# Substitutions in a minibinder against an archaeal Toprim domain protein

The target is a Toprim domain-containing protein from Archaea.

Target sequence: MKCFIALVKILNPSTFPLRIIIERDVNMNRKKNLSTMEERFFLAARAIKDSITRNLPINEGGSNCPILVEGINDVKCLRVLGFSGIIETVNRGWDRPRMIAYLYETYGSELAIDGLPRIILLMDWDRTGEILQKSFTNQLNSMDVKIDQNLRNILAKQLNFECKTVESIIGFSDSLLKALSQI

Starting minibinder: SRKGKIKRLAKKVMKIVEEHGSDLSEETKEELRKLMNIVVRRGTPEMLRLLERIVELMEKTVENAKKDPKKAKRIDKMVERLMEYIMMILLNQ

Folding the sequences together gives this model.
């Protein structure tokens, strides 16, 4: 576990994704999958790394973006993955109107200081989680609360065959780190 | 149309970056230009909303930089984060 956090901090973003995107555009192959497990796990690991940074407090170089997950087991797993900022849970004994009001009052309707949406919305990608993701998306959008769904969209697509829940990601942490290190 | 709106917003991003992205290399600006051209062709409603909001924030940041020039460095950071964020969306398609 310490190895995962330490290694993620050492690995720097590269222009590798841009080169791939440009090559796909030139060759008209934009629908070509990241077809290998290595390529899928790289994309998932990079999305996690980028979100860990966005979740950090501003005084630690981050953008103070909270992550909203279903429950405490998701929080524990995200902490093991290296998320050290604010993690909010849906399952806290509140009804939905109270939860939406809290999110609006606490985080407002502004973008994060990095110019990207402020709240990282990360429900599971099983059937129940998908319903929650869509419901929270609709309600938060109606209040102009800015949400980042990119992490969830990438994890749901790239890890769909491996897991359906946030808490299950930790089972693949070594494989994710290996894929990220093979830039 | 969505494509037309994305094109206008992409042009605004490039204009702001060329005028106020003082610490961005010319290579980075060219990469951004190439990425914006791809976004114009392949942009989604989600990307349109993202561009609308980030252009608004960039414009506010430019105004604030008139009183505090150090705030212009926020433009550089916004550009770097935007490029990475959009690249991940495009790779996930």
């Amino acid at each position: 576990m310490k190895c995962f956090i330490a290694l993620v901090k050492i690995l720097n973003p590269s222009t590798f994704p841009l080169r791939i995107i440009i090559e796909r555009d030139v060759n008209m192959n934009r629908k070509k999958n990241l077809s290998t497990m290595e390529e899928r796990f790289f994309l998932a690991a990079r999305a996690i790394k980028d979100s860990i940074t966005r979740n950090l407090p501003i005084n630690e170089g981050g953008s103070n973006c909270p992550i909203l997950v279903e429950g405490i087991n998701d929080v524990k797993c995200l902490r093991v993955l290296g998320f050290s900022g604010i993690i909010e849970t849906v399952n806290r004994g509140w009804d939905r109107p109270r939860m939406i009001a809290y999110l609006y009052e606490t985080y407002g309707s502004e973008l994060a200081i990095d110019g990207l949406p402020r709240i990282i919305l990360l429900m599971d990608w099983d059937r129940t989680g998908e319903i929650l993701q869509k419901s929270f998306t609709n309600q938060l959008n109606s209040m102009d609360v800015k949400i980042d769904q990119n992490l969830r969209n990438i994890l749901a697509k790239q890890l769909n065959f491996e897991c359906k829940t946030v808490e299950s990601i930790i089972g693949f942490s070594d494989s994710l780190l290996k894929a990220l290190s093979q830039i | 149309s969505r494509k037309g709106k994305i094109k206008r917003l992409a042009k605004k991003v490039m204009k702001i970056v060329e005028e106020h992205g003082s610490d961005l290399s010319e290579e980075t600006k060219e990469e951004l230009r190439k990425l914006m051209n791809i976004v114009v062709r392949r942009g989604t409603p989600e990307m349109l909303r993202l561009l609308e909001r980030i252009v608004e924030l960039m414009e506010k940041t430019v105004e604030n930089a008139k009183k505090d020039p150090k705030k212009a460095k926020r433009i550089d950071k916004m550009v770097e984060r935007l490029m990475e964020y959009i690249m991940m969306i495009l790779l996930n398609q």

All structures and binding changes described here are computational predictions, not experimental observations.

## Helix 2, its preceding loop and the end of helix 4

The first mutant, T28Q, replaces a threonine in binder helix 2 that has no stable contact with the target. It is predicted to strengthen binding and becomes the baseline. The pose shifts, with binder Gln28, Ile16, Asp23 and Leu24 meeting target Leu11, Phe4, Lys2 and Val8, respectively. The longer side chain may help engage the target's N-terminal segment.

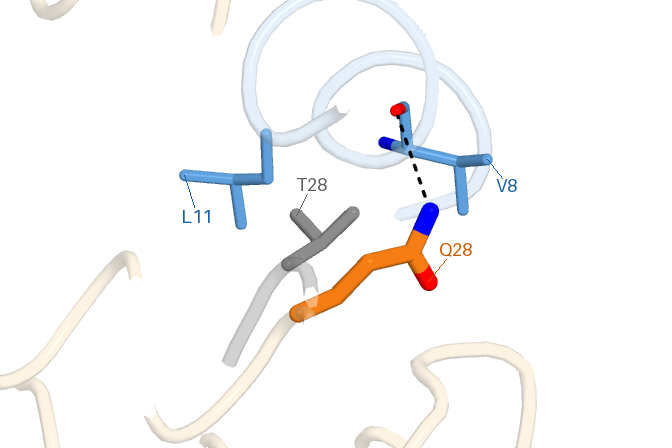
T28Q near target Val8 and Leu11 (blue), with the old binder overlaid on the new pose, the old side chain gray and the new one orange. The close-ups each come from a single predicted structure, whose polar contacts are dashed; some don't hold up in repeat predictions, and the text doesn't count them.

N92Q lengthens a helix 4 asparagine that hydrogen-bonds to target Asn153, Lys157 and Gln158 and lies against Ile154. Predicted binding is much weaker, and the binder cannot be placed reliably. The extra methylene probably moves the amide out of register with its partners.

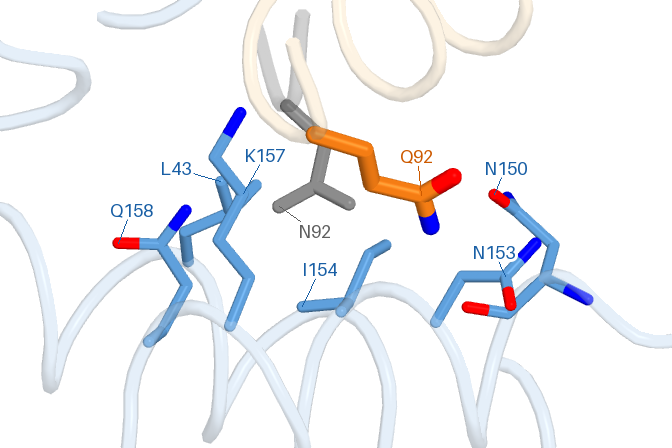
N92Q overlaid on the earlier pose, with target Leu43, Asn150, Asn153, Ile154, Lys157 and Gln158.

D23N neutralizes the loop aspartate resting against target Lys2. Predicted affinity decreases sharply. Binder Asn23 finds no lasting partner, and the pose shifts, undoing the contacts that Ile16, Leu24 and Gln28 had gained. This disengagement may explain the decrease.

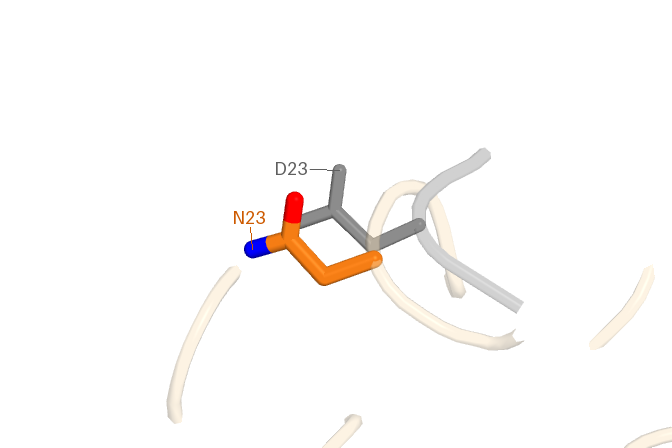
D23N, with the old binder overlaid on the new pose and no target residue near enough to draw.

E31N/N92Q shortens a helix 2 glutamate touching target Pro13 and again alters the asparagine bonded to target Asn153 and Gln158. The mutant is expected to be a much weaker binder. No reliable pose emerges, and N92Q alone could account for the loss.

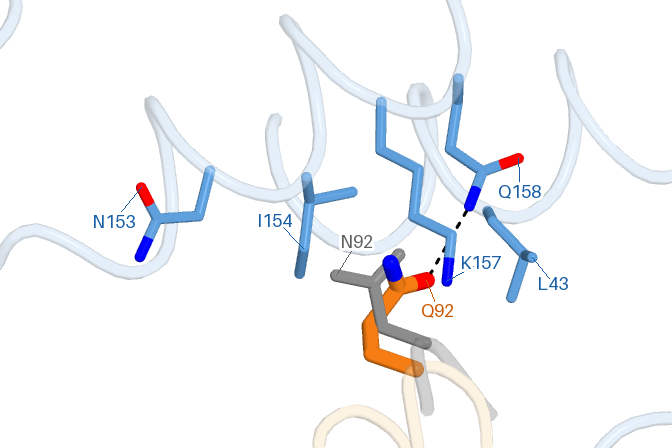
N92Q in the double mutant, with target Leu43, Asn153, Ile154, Lys157 and Gln158.

## The helix 4 face and neighboring helices

Y85R/L91F changes a tyrosine that touches target Leu116 and Asn150 and hydrogen-bonds to Asp148, along with a leucine seated among target Pro17, Ile20, Ile21 and Leu43. The pair is predicted to improve binding and joins the baseline. Binder Arg85 forms a salt bridge with target Asp148, despite lying near target Arg54. Phe91 keeps the leucine's nonpolar partners but loses a backbone hydrogen bond to target Arg24. The charge pairing plausibly helps, although neither substitution is tested alone.

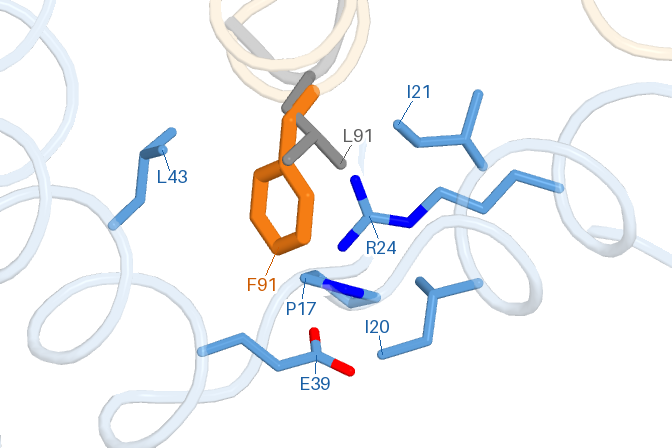
L91F among target Pro17, Ile20, Ile21, Arg24, Glu39 and Leu43.

E31N by itself replaces a glutamate that now only grazes target Leu11, Leu18 and Ile22. Predicted binding is weaker. Binder Asn31 hydrogen-bonds to the backbone of target Leu11, but binder Leu35 and Ile38 part from target Leu18 and Ile22. The lost nonpolar packing may outweigh the new bond.

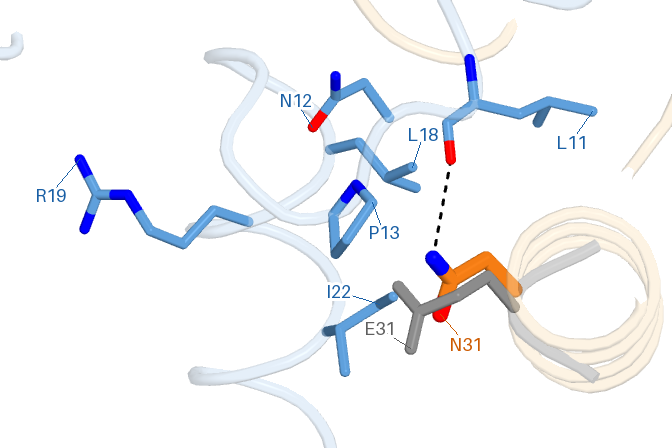
E31N with target Leu11, Asn12, Pro13, Leu18, Arg19 and Ile22.

R81S/F91L shortens an arginine lying against target Asp114 and Leu116 and reverts the phenylalanine beside target Ile20, Ile21 and Leu43. Predicted affinity increases, making this mutant the baseline. Binder Ser81 hydrogen-bonds to the backbone of target Asp114, binder Met78 and Leu82 reach target Gly115, and the restored leucine regains its backbone bond to target Arg24. Serine may let this target loop approach more closely, but the reversion could also contribute.

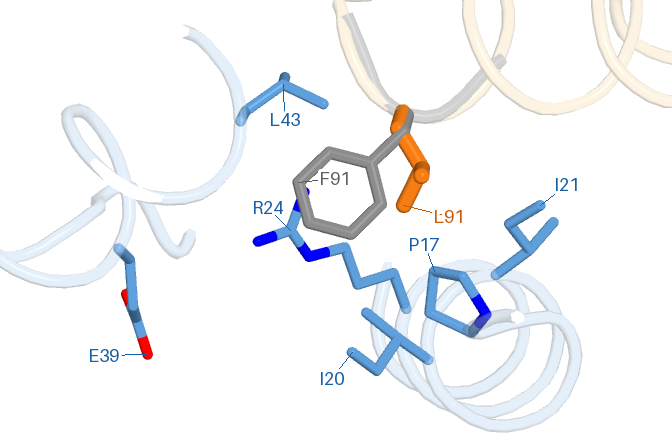
F91L among target Pro17, Ile20, Ile21, Arg24, Glu39 and Leu43.

R53A/L82W replaces a helix 3 arginine that brushes target Leu111 and a helix 4 leucine resting on target Gly115 and Leu116. It is predicted to impair binding severely. Binder Ala53 has no stable partner, while Trp82 keeps the leucine's contacts and hydrogen-bonds to the backbone of target Asp114. Binder Met78 loses contact with that aspartate. The bulky indole may crowd the loop, though removing the arginine may matter too.

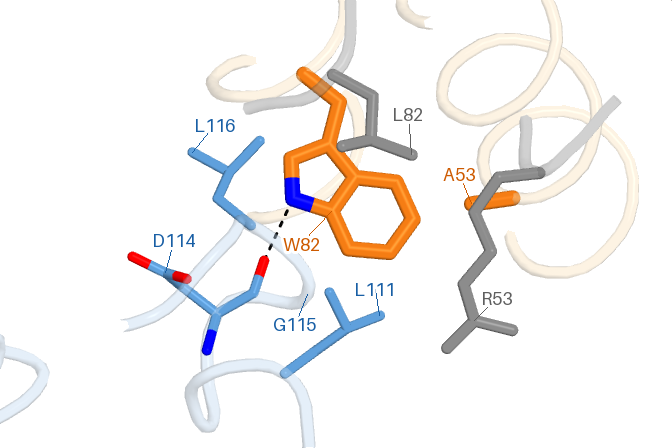
R53A/L82W with target Leu111, Asp114, Gly115 and Leu116.

## Positions facing the target's N-terminal segment

D23M/K66R changes two loop residues: an aspartate now marginally touching target Cys3, Ile5 and Val8, and a lysine with no steady partner. Predicted binding is essentially unchanged, and the baseline stays. Binder Met23 meets target Lys2, and binder Arg66 skims target Met1. A negative charge at position 23 thus appears dispensable here, so charge loss alone is a doubtful explanation for D23N.

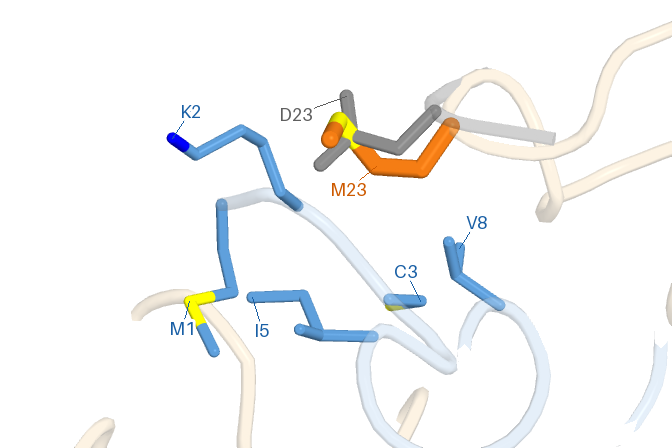
D23M with target Met1, Lys2, Cys3, Ile5 and Val8.

E80Q neutralizes a helix 4 glutamate lying across target Ala6 and Ile10. Predicted affinity stays about level, and the substitution is not kept. Glutamine retains both partners, suggesting that shape matters more than charge against these nonpolar residues.

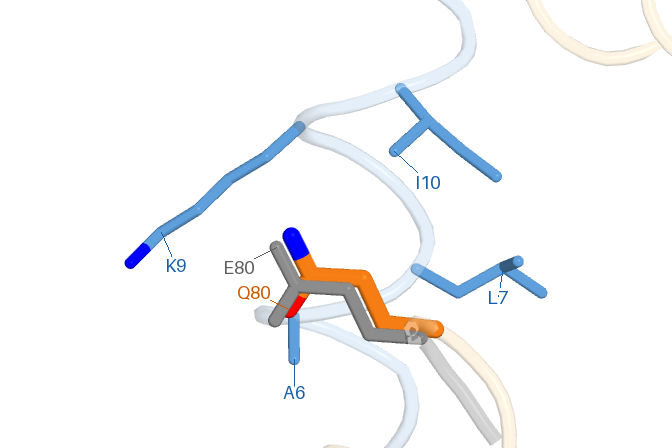
E80Q with target Ala6, Leu7, Lys9 and Ile10.

## Helix 4 and the interface around helix 2

M78Q/N92Q replaces a methionine lying on target Asp114 and Gly115, together with the asparagine bonded to target Asn153 and Gln158. The combination is predicted to weaken binding greatly. Binder Gln78 keeps its partners and adds a hydrogen bond to the backbone of target Ile113. Binder Gln92 loses the bonds to target Asn153 and Gln158, supporting the inference that this site needs the shorter amide.

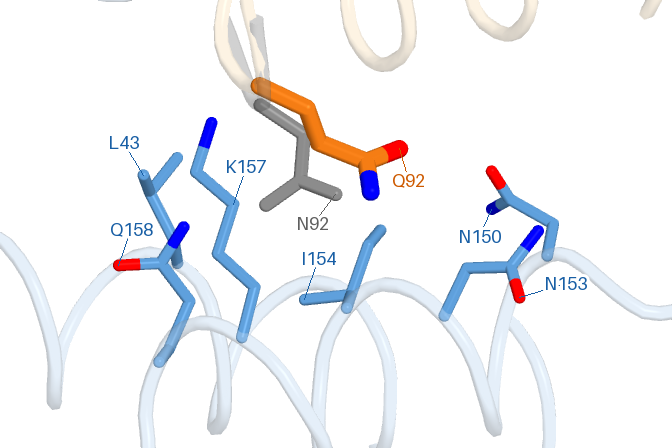
N92Q with target Leu43, Asn150, Asn153, Ile154, Lys157 and Gln158.

M78E/R85K alters the same methionine and the arginine paired with target Asp148. Predicted binding is far weaker. With no dependable pose, contacts cannot explain the result. Glutamate might be repelled by target Asp114, and lysine might not reproduce the arginine's salt bridge.

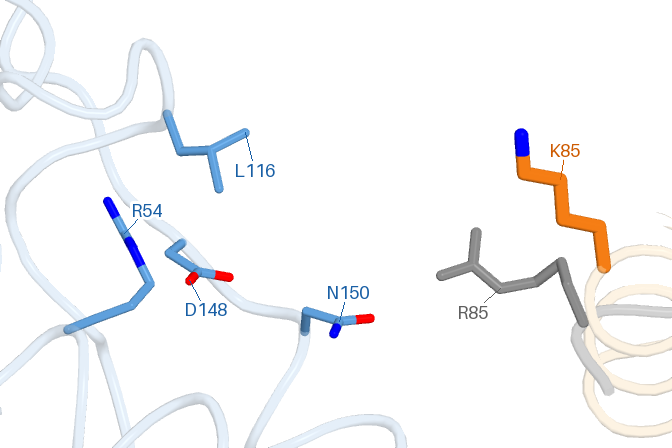
R85K with target Arg54, Leu116, Asp148 and Asn150.

D23A/R85K trims the aspartate grazing target Cys3, Ile5 and Val8 and again replaces the arginine at target Asp148. A much weaker binder is expected. Binder Ala23 touches target Lys2 and Ile5, while binder Lys85 pairs with target Asp50, leaving Asp148 and Asn150. Binder Met78 also separates from the target loop. The switch of salt bridge may displace helix 4, although the lysine's effect is not isolated.

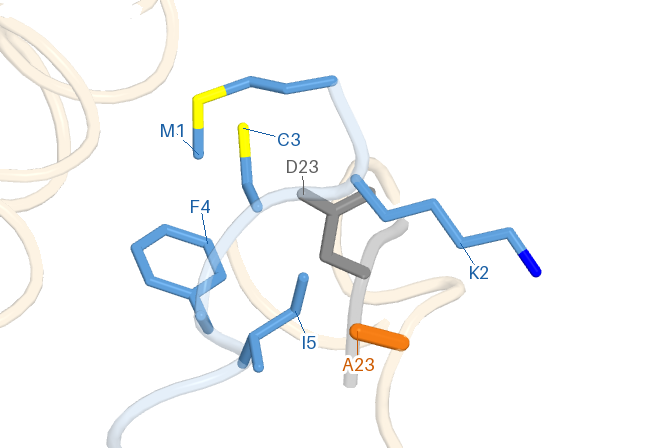
D23A with target Met1, Lys2, Cys3, Phe4 and Ile5.

L32F enlarges a helix 2 leucine that contacts target Leu11. Predicted affinity is about the same, so the baseline keeps leucine. The ring additionally reaches target Leu7, but this extra nonpolar contact apparently adds little.

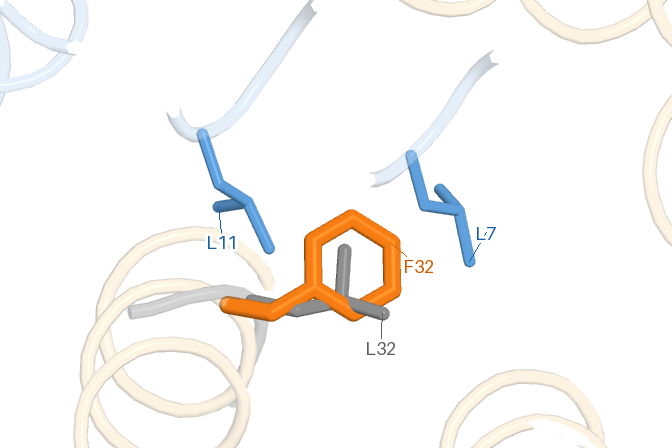
L32F beside target Leu7 and Leu11.

G21L/R85T replaces a loop glycine lightly touching target Phe4 and the arginine that contacts target Leu116, Asp148 and Asn150. It is predicted to impair binding. Binder Leu21 settles against target Phe4 and Val8, whereas binder Thr85 retains only target Leu116. Losing the salt bridge probably costs more than the added packing returns, though the effects cannot be separated.

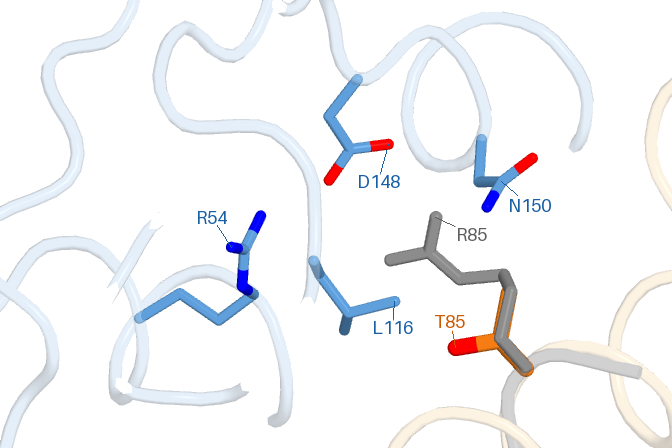
R85T with target Arg54, Leu116, Asp148 and Asn150.

## The interface as a whole

The best design carries T28Q/R81S/Y85R, with position 91 back at leucine. Its predicted binding is much stronger than that of the starting design, and its interface is modelled with confidence.

Final minibinder: SRKGKIKRLAKKVMKIVEEHGSDLSEEQKEELRKLMNIVVRRGTPEMLRLLERIVELMEKTVENAKKDPKKAKRIDKMVESLMERIMMILLNQ

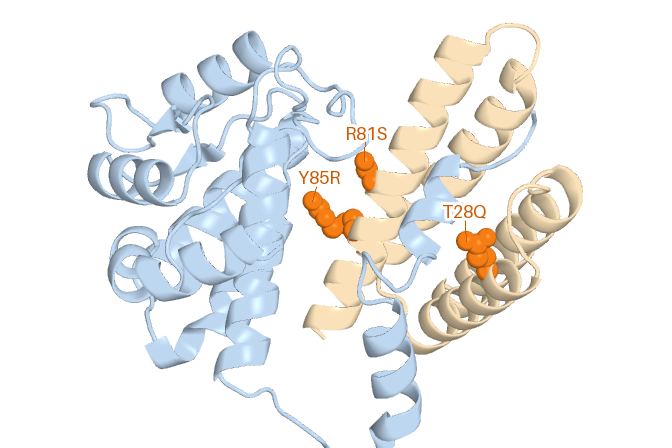
The final complex, with the target pale blue, the binder pale orange and side chains that differ from the start as orange spheres.

The predictions favor an interface carried mainly by binder helix 4. Its nonpolar Met87, Met88, Leu90 and Leu91 cover the target surface around Phe16, Ile21 and Leu43, although only position 91 is varied. Binder Asn92 supplies a short amide for target Asn153 and Gln158. Arginine is favored at binder position 85, opposite target Asp148, as is a small polar Ser81 flanked by Met78 and Leu82 against the target's Asp114 to Leu116 loop. Those preferences at positions 78 to 85 rest on paired substitutions.

The predictions also favor engaging the target's N-terminal segment, with binder Gln28 on target Leu11 and nonpolar side chains against target Phe4, Leu7 and Val8. They tolerate glutamine at binder position 80 and phenylalanine at 32 without gain. They disfavor glutamine at 92 and asparagine at 23 or 31, and, less certainly, lysine or threonine at 85, glutamate at 78 and tryptophan at 82. A new hydrogen bond is not expected to compensate reliably for disturbing established packing.